# A nanobody against Immunity protein 35

A tyrosine sits on a short strand of Immunity protein 35, from Burkholderiaceae, with a glutamate two positions before it. The site takes in this strand, the neighbouring loops and a short helix bearing an arginine.

The target sequence, possibly one domain of the protein: MKVRELLHALRDVDADSTVLFLAEHADADDADEVCEVYLAPRPWTYESGDYGARGYQSWYPYRPEQRGSAYASVRYETRRVVVLSTGPTNLRFVRPEDMLSDFGPEAR

The starting nanobody: QVQLVESGGGLVQAGGSLRLSCAVSGRTDSIASIGWFRQAPGKEREFVATINWKDGSTLYADSVKGRFTISRDTAKNMVFLQMNSLKIEDTALYYCAVLHILSDEAKRNPEYYAYWGQGTQVTVSS

Structure prediction before any mutation:
Amino acid sequence: MKVRELLHALRDVDADSTVLFLAEHADADDADEVCEVYLAPRPWTYESGDYGARGYQSWYPYRPEQRGSAYASVRYETRRVVVLSTGPTNLRFVRPEDMLSDFGPEAR
Amino acid sequence: QVQLVESGGGLVQAGGSLRLSCAVSGRTDSIASIGWFRQAPGKEREFVATINWKDGSTLYADSVKGRFTISRDTAKNMVFLQMNSLKIEDTALYYCAVLHILSDEAKRNPEYYAYWGQGTQVTVSS
């Protein structure tokens, strides 16, 4: 989902509404309140491919690593992200030197 | 990718005033807040004030509330700290820093701030 799509979906909503998060397959009483919004200053890696017979996706703020032989059709993209979280995260421990550097226009 | 340069520090008598400036350059679209922190010799870095980059809302440490005012100039990408009624205990190296997180917990905690200036010295004498 892009930020502009979320902003469009939220148009005309009561601005005092509480923002909750439900994980995939969670029960309705397992919601958590979104309390942090991380405006990522550098792009993230979007990794996709196959692991065994199943497709997978992974997002992380650092350079891609070489995958082992169980991985197939692995693709890497660089993308700008906004991260919503339900509490403090380990993102504060990711060192700037481990993050991706600046991206060119094609990284959109 | 964000750069910060502090200026306006110096020597001032107790009861005097000083205005610090923080020039912000680079990509500003990911800035949630700009904060001022200070560190006296032999002490830990201390929260002073923060300003929300988008809505201009402010937060102050109790020790400076009513004496210091944080503000911003949106046209020039500048943040200011107006310091009035200065005390000897305000003597410190003053830093501005960038926060990328919209969170009440993060605003006061220097560990959450990603980019820091080099600092400007404020010395208050009696």

Numbering is sequential along each chain, with no antibody scheme. All structures and binding effects here come from computation rather than experiment.

The binder's CDR3 initially lies along the strand, with H100 and L102 making backbone hydrogen bonds to target L39 and V37. Its I101 and S103 meet target E36, its Y112 meets R92, and S30 in CDR1 rests against L39 and P41. Each trial modifies the best design so far, the incumbent, which is replaced only when outranked.

## Trial 1: S30->T and H100->Y

With S30->T and H100->Y, predicted affinity is essentially unchanged, and neither is kept. Threonine's extra methyl group accompanies a new contact with target A40. Tyrosine reproduces the histidine's packing against target Y38 and P41 and its backbone bond to L39.

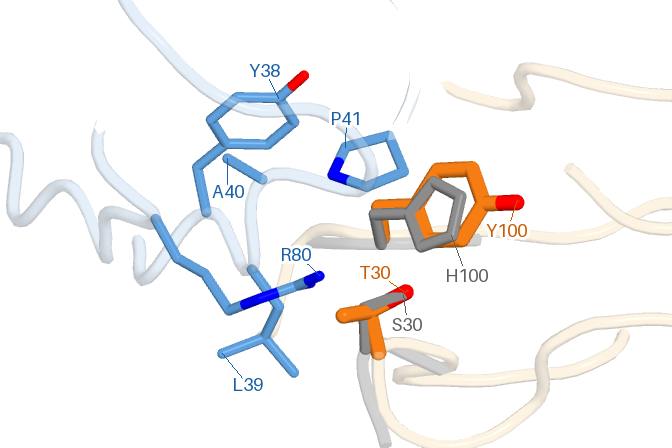
H100->Y and S30->T beside target Y38, L39, A40 and P41, with old side chains gray, new ones orange and target residues blue. The close-ups each come from a single predicted structure, whose polar contacts are dashed; the text follows the consensus of the predictions, so the two can differ.

## Trial 2: R27->K and L102->G

The pair R27->K and L102->G ranks lower, with no reliable placement on the target. Lysine preserves a positive charge that lay near target R80. Glycine removes the side chain that covered target V37 and may loosen the paired backbone, though its effect is not isolated.

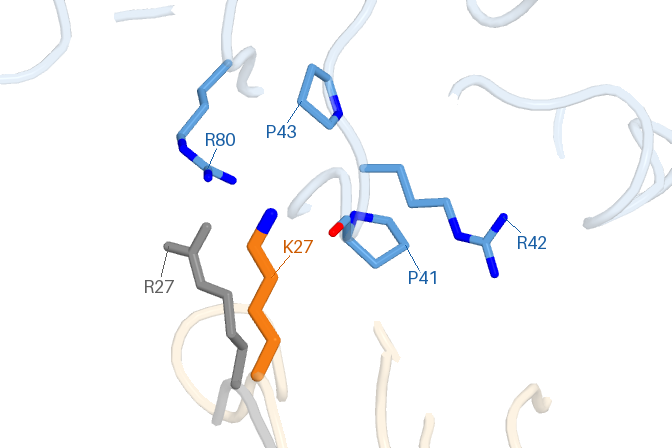
R27->K near target P41, R42 and R80, with the variant laid onto the earlier pose.

## Trial 3: I31->F, L102->I and E105->Y

Predicted affinity increases with I31->F, L102->I and E105->Y, and this variant becomes the incumbent. Binder E105 only grazed target P88, whereas tyrosine lies against C35, E36 and P88 and hydrogen-bonds to E36. Exchanging an acid for a hydrogen-bond donor plausibly suits that acidic neighbour.

Binder I102 keeps the backbone bond while its packing shifts from target V37 to L39, and position 31 still just brushes L39. No substitution can take sole credit.

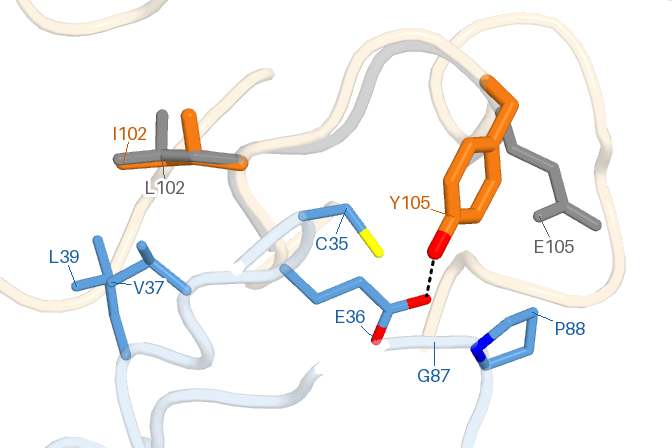
L102->I and E105->Y with target C35, E36, V37, L39 and P88.

## Trial 4: H100->W, Y105->F and Y112->N

Together, H100->W, Y105->F and Y112->N underperform badly in silico, and the pose becomes uncertain. Tryptophan may crowd target Y38 and P41, phenylalanine lacks the hydroxyl for bonding to E36, and asparagine offers R92 no ring. Any of these could contribute.

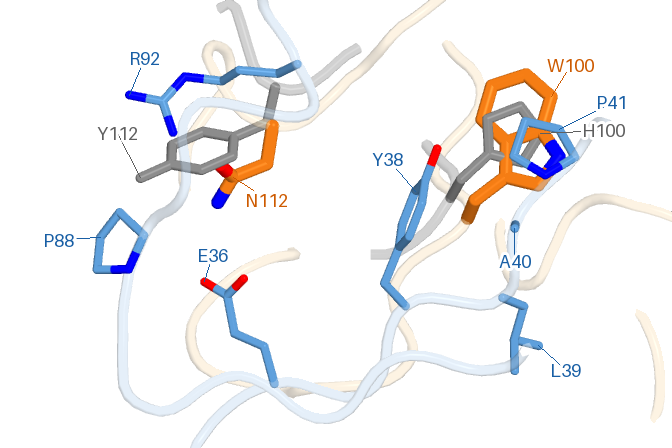
H100->W and Y112->N with target Y38, P41 and R92.

## Trial 5: R27->Y, I102->L and Y112->L

The model finds a binder with R27->Y, I102->L and Y112->L much less likely to bind, and cannot place it firmly. Leucine at 102 was compatible with the starting pose, so suspicion falls more on the new ring near target R80 or the missing ring beside R92.

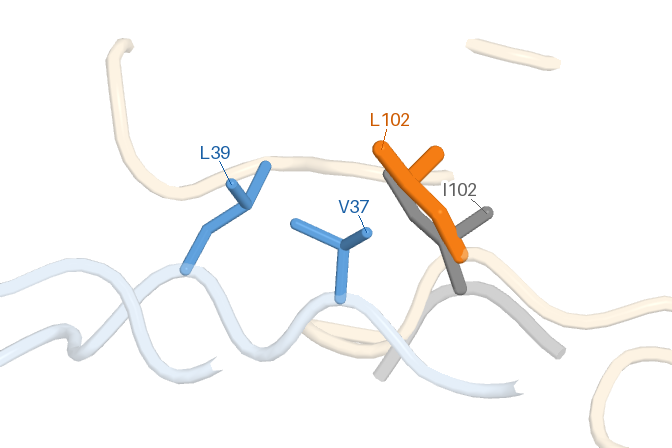
I102->L beside target V37 and L39.

## Trial 6: Y112->K

On its own, Y112->K decreases predicted affinity. Lysine forms a salt bridge with target E36 but gives up the packing against R92, and binder Y105 loses touch with target P88. An exposed ion pair, which competes with water, apparently does not repay the lost packing.

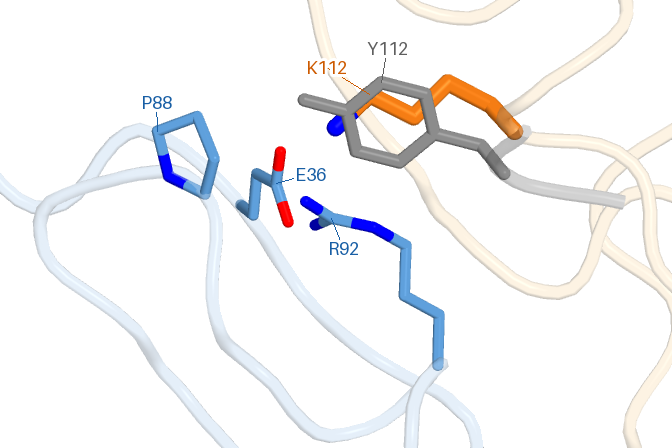
Y112->K among target E36, P88 and R92.

## Trial 7: I102->F and Y115->R

Combining I102->F with Y115->R ranks far lower and leaves no dependable pose. Phenylalanine may be too bulky beside target V37 and L39. Binder Y115 had touched target P41 and P96 and hydrogen-bonded to R42, so arginine there risks repulsion.

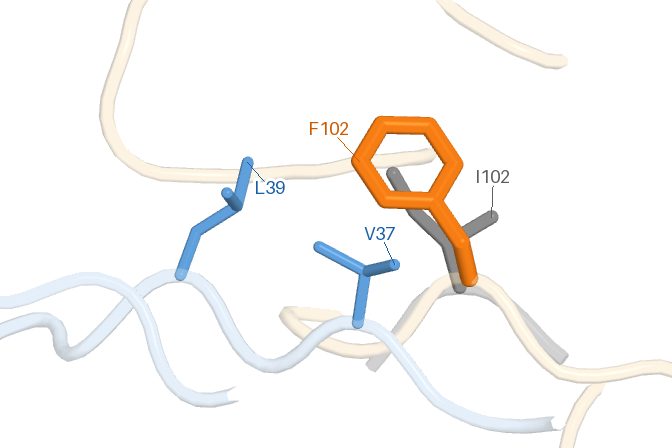
I102->F next to target V37 and L39.

## Trial 8: R27->T

R27->T leaves the ranking about level and is not adopted. The arginine lay against target R80 despite their like charges, while threonine makes no lasting contact. Lost packing and relieved repulsion may cancel, or the position may matter little here.

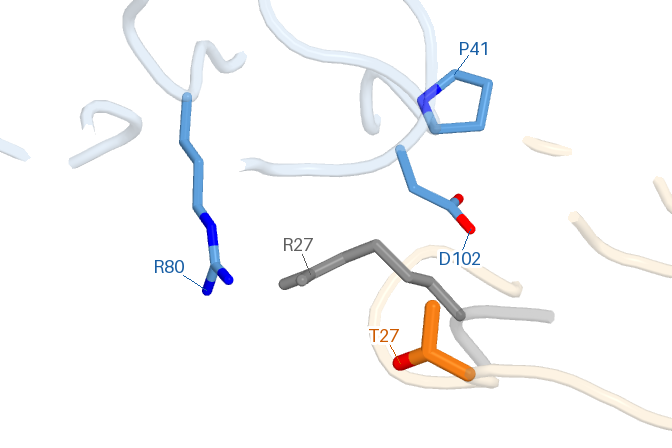
R27->T near target P41, R80 and D102.

## Trial 9: Y105->K and Y112->T

Predicted affinity falls steeply with Y105->K and Y112->T, and no convincing complex emerges. Both rings disappear, one from target C35, E36 and P88 and the other from R92. Lysine could complement E36 in charge, but cannot supply a flat packing surface.

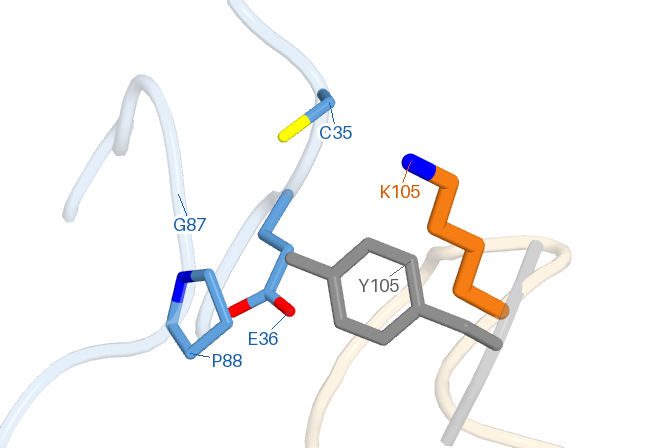
Y105->K with target C35, E36, G87 and P88.

## Trial 10: Y105->F and Y112->W

The variant carrying Y105->F and Y112->W underperforms in silico, with its placement in doubt. Both positions stay aromatic, so rings alone seem insufficient. The hydroxyl that bonded to target E36 may be missed, or tryptophan may fit poorly beside R92.

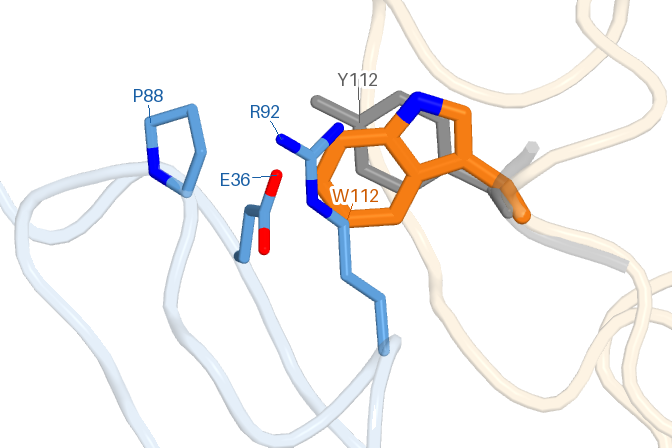
Y112->W near target E36, P88 and R92.

## Trial 11: S30->T and Y115->D

With S30->T and Y115->D, the design ranks higher, and both carry forward. Threonine again adds target A40 to the contacts with L39 and P41. Aspartate gives up the tyrosine's contacts with target P41, R42 and P96, and binder Y112 slips off R92.

These contacts do not readily explain the gain. A negative charge may suit the target's nearby arginines, but neither substitution is tested alone.

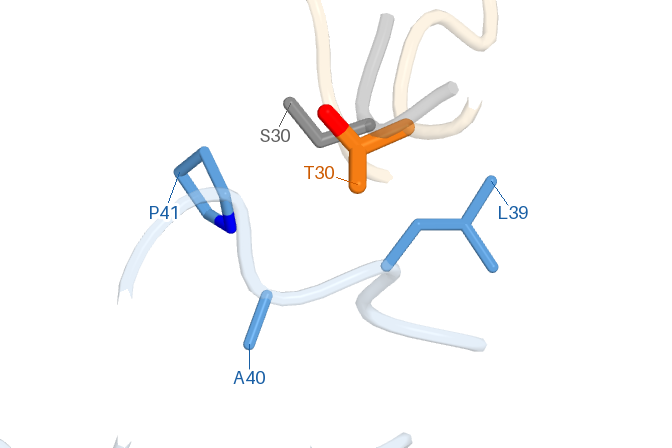
S30->T against target L39, A40 and P41.

## Trial 12: R27->L, F31->N and S103->G

R27->L, F31->N and S103->G make binding far less likely, by the model, and leave the pose unresolved. In this incumbent, binder R27 forms a salt bridge with target D102 and a hydrogen bond to the backbone of target G104, which leucine cannot do. Asparagine makes position 31 polar, and glycine removes the side chain touching target E36.

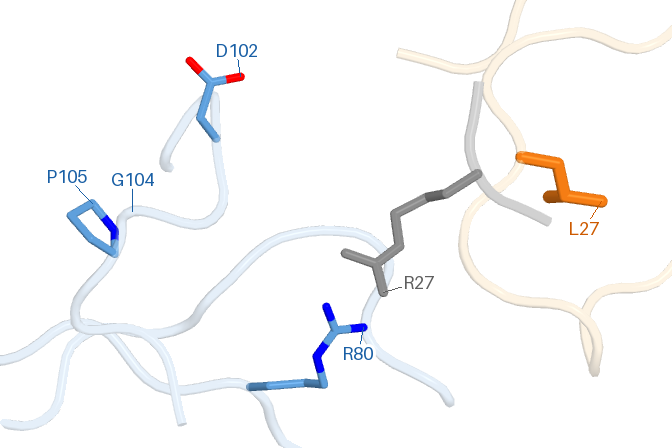
R27->L near target R80, D102 and G104.

## Trial 13: R27->S, T30->I and I102->E

A large drop in predicted affinity follows R27->S, T30->I and I102->E. Serine loses the links to target D102 and G104, and isoleucine at 30 touches only P41. Glutamate keeps the backbone bond to target V37 but not the packing, as might be expected of a charge on a nonpolar patch.

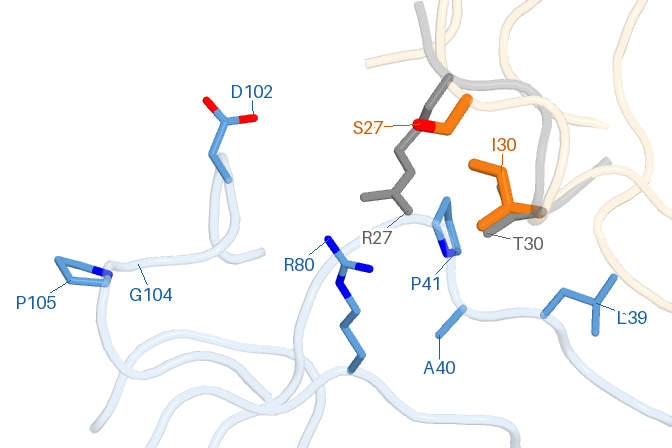
T30->I and R27->S with target L39, A40, P41, R80 and D102.

## Trial 14: I101->N

The single substitution I101->N ranks far lower, and the binder no longer settles into a clear pose. Isoleucine lay against target E36 and Y38. Asparagine is similar in size but polar, which suggests that this position needs a nonpolar surface.

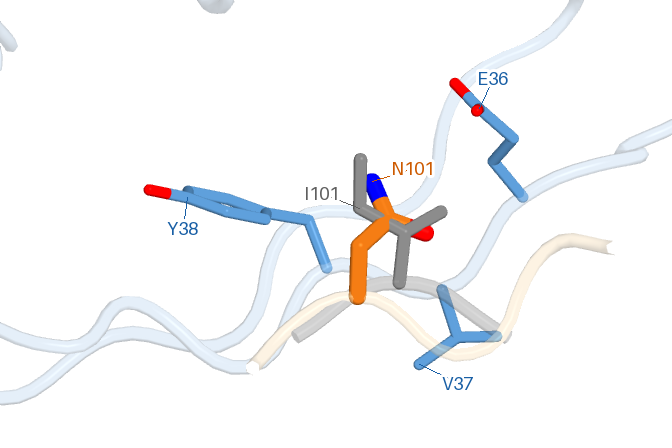
I101->N beside target E36, V37 and Y38.

## Trial 15: T30->D

T30->D sharply decreases predicted affinity. Aspartate gains a salt bridge with target R80 but leaves L39 and A40, and binder Y105 loses its packing against target E36. As with Y112->K, a new ion pair seems a poor exchange for close fit.

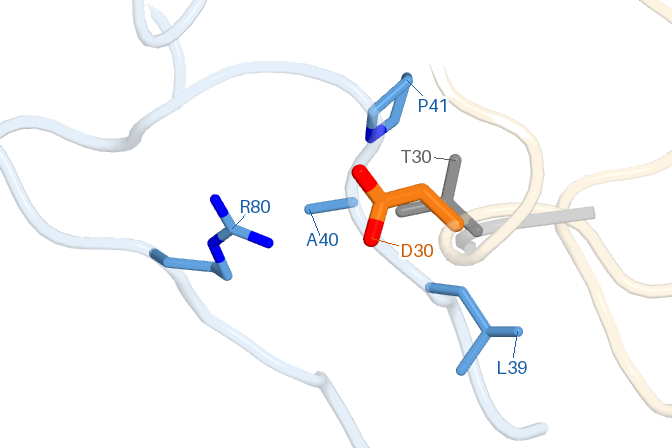
T30->D with target L39, A40, P41 and R80.

## Trial 16: I101->F

I101->F outperforms the incumbent in silico and replaces it. Phenylalanine keeps the contacts with target E36 and Y38 and extends to L91 and R92 on the helix. Binder I102 regains contact with target L39, and Y112 with R92. The larger nonpolar side chain probably helps by spanning strand and helix.

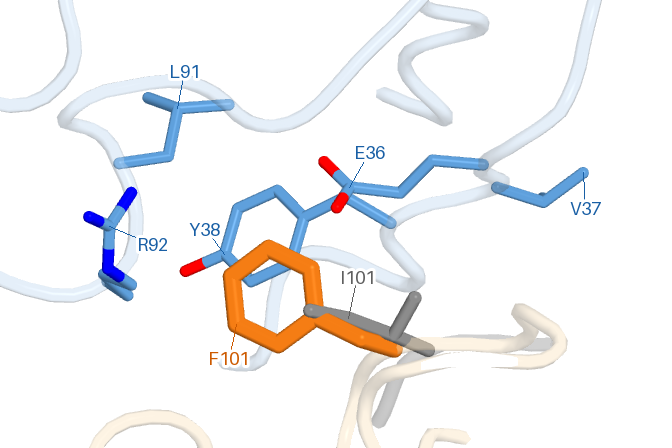
I101->F among target E36, Y38, L91 and R92.

## Trial 17: H100->F, F101->Q and I102->W

By the model, H100->F, F101->Q and I102->W together are much less likely to support binding, and no trustworthy pose results. Glutamine puts a polar group against target Y38 and L91, recalling I101->N, while tryptophan may crowd V37 and L39. The effect of phenylalanine at 100 cannot be separated.

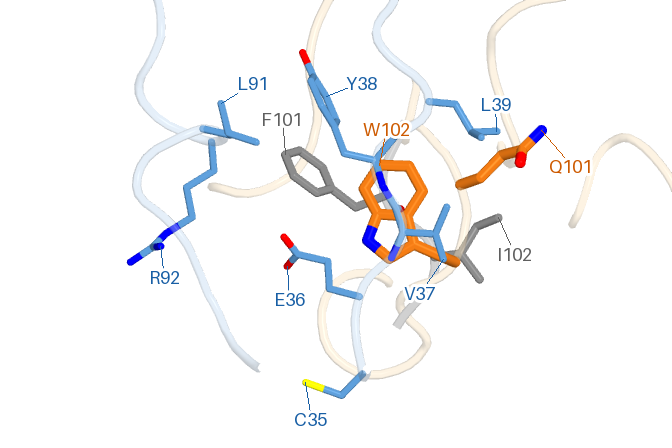
I102->W and F101->Q with target V37, Y38, L39, L91 and R92, the variant laid onto the earlier pose.

## Trial 18: F101->L

Predicted affinity decreases greatly with F101->L. Leucine still meets target E36 and Y38 but falls short of L91 and R92, and the salt bridge from binder E111 to R92 disappears. Nonpolar character is apparently only part of the requirement, with reach and shape also counting.

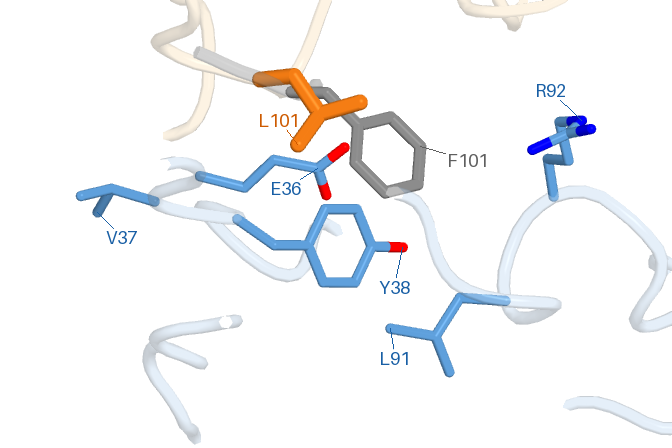
F101->L with target E36, Y38, L91 and R92.

## Trial 19: F31->D

F31->D underperforms by a wide margin in silico. Only a glancing contact with target L39 is lost at this position, and binder D29 gains a salt bridge with target R80, so the contacts do not explain the drop. The phenylalanine may support the binder's own loops.

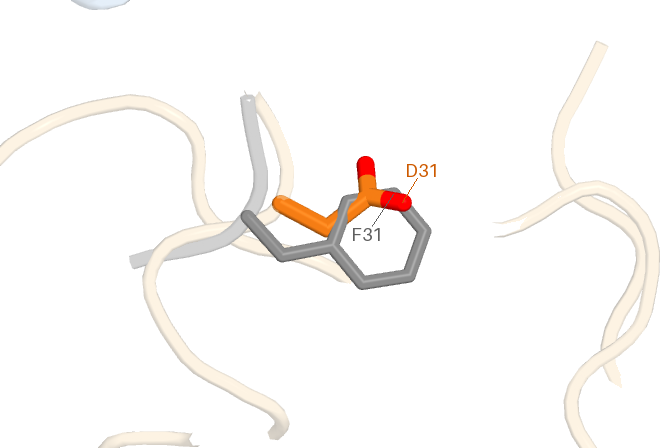
F31->D, with no target residue close enough to be drawn.

## The resulting design

The best design is that of trial 16, carrying S30->T, I31->F, I101->F, L102->I, E105->Y and Y115->D. It ranks far higher than the start, although its predicted interface is only moderately certain.

Its sequence: QVQLVESGGGLVQAGGSLRLSCAVSGRTDTFASIGWFRQAPGKEREFVATINWKDGSTLYADSVKGRFTISRDTAKNMVFLQMNSLKIEDTALYYCAVLHFISDYAKRNPEYYADWGQGTQVTVSS

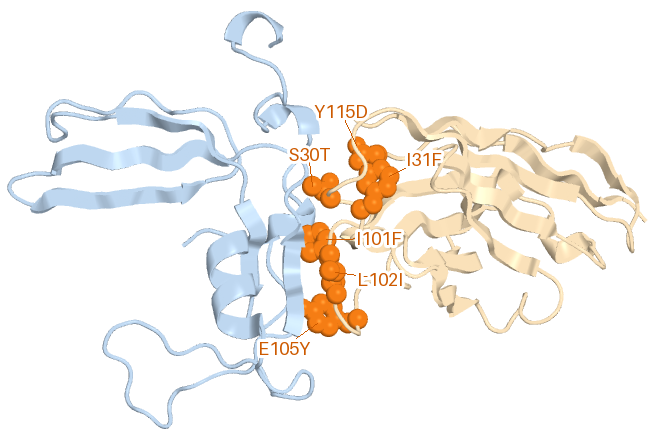
The whole final complex, with the target pale blue, the binder pale orange and side chains that differ from the start as orange spheres.

## What this target wants

The predictions favor a CDR3 whose backbone pairs with target L39 and V37 through binder positions 100 and 102. The clearest side-chain preference is phenylalanine at 101, reaching from target E36 and Y38 to L91 and R92. Tyrosine at 112 lies against R92, which also pairs with binder E111.

Evidence from combined substitutions is less direct. It points to histidine or perhaps tyrosine at 100, a branched aliphatic residue at 102, and tyrosine at 105 to cover target P88 and hydrogen-bond to E36. In CDR1, the predictions favor a small neutral residue at 30 against target L39 to P41, and a nonpolar one at 31.

They disfavor a polar or smaller replacement for binder F101, an acid at 30 or 31, and probably glycine, charge or large rings at 102. Salt bridges gained at the expense of close packing are also best avoided.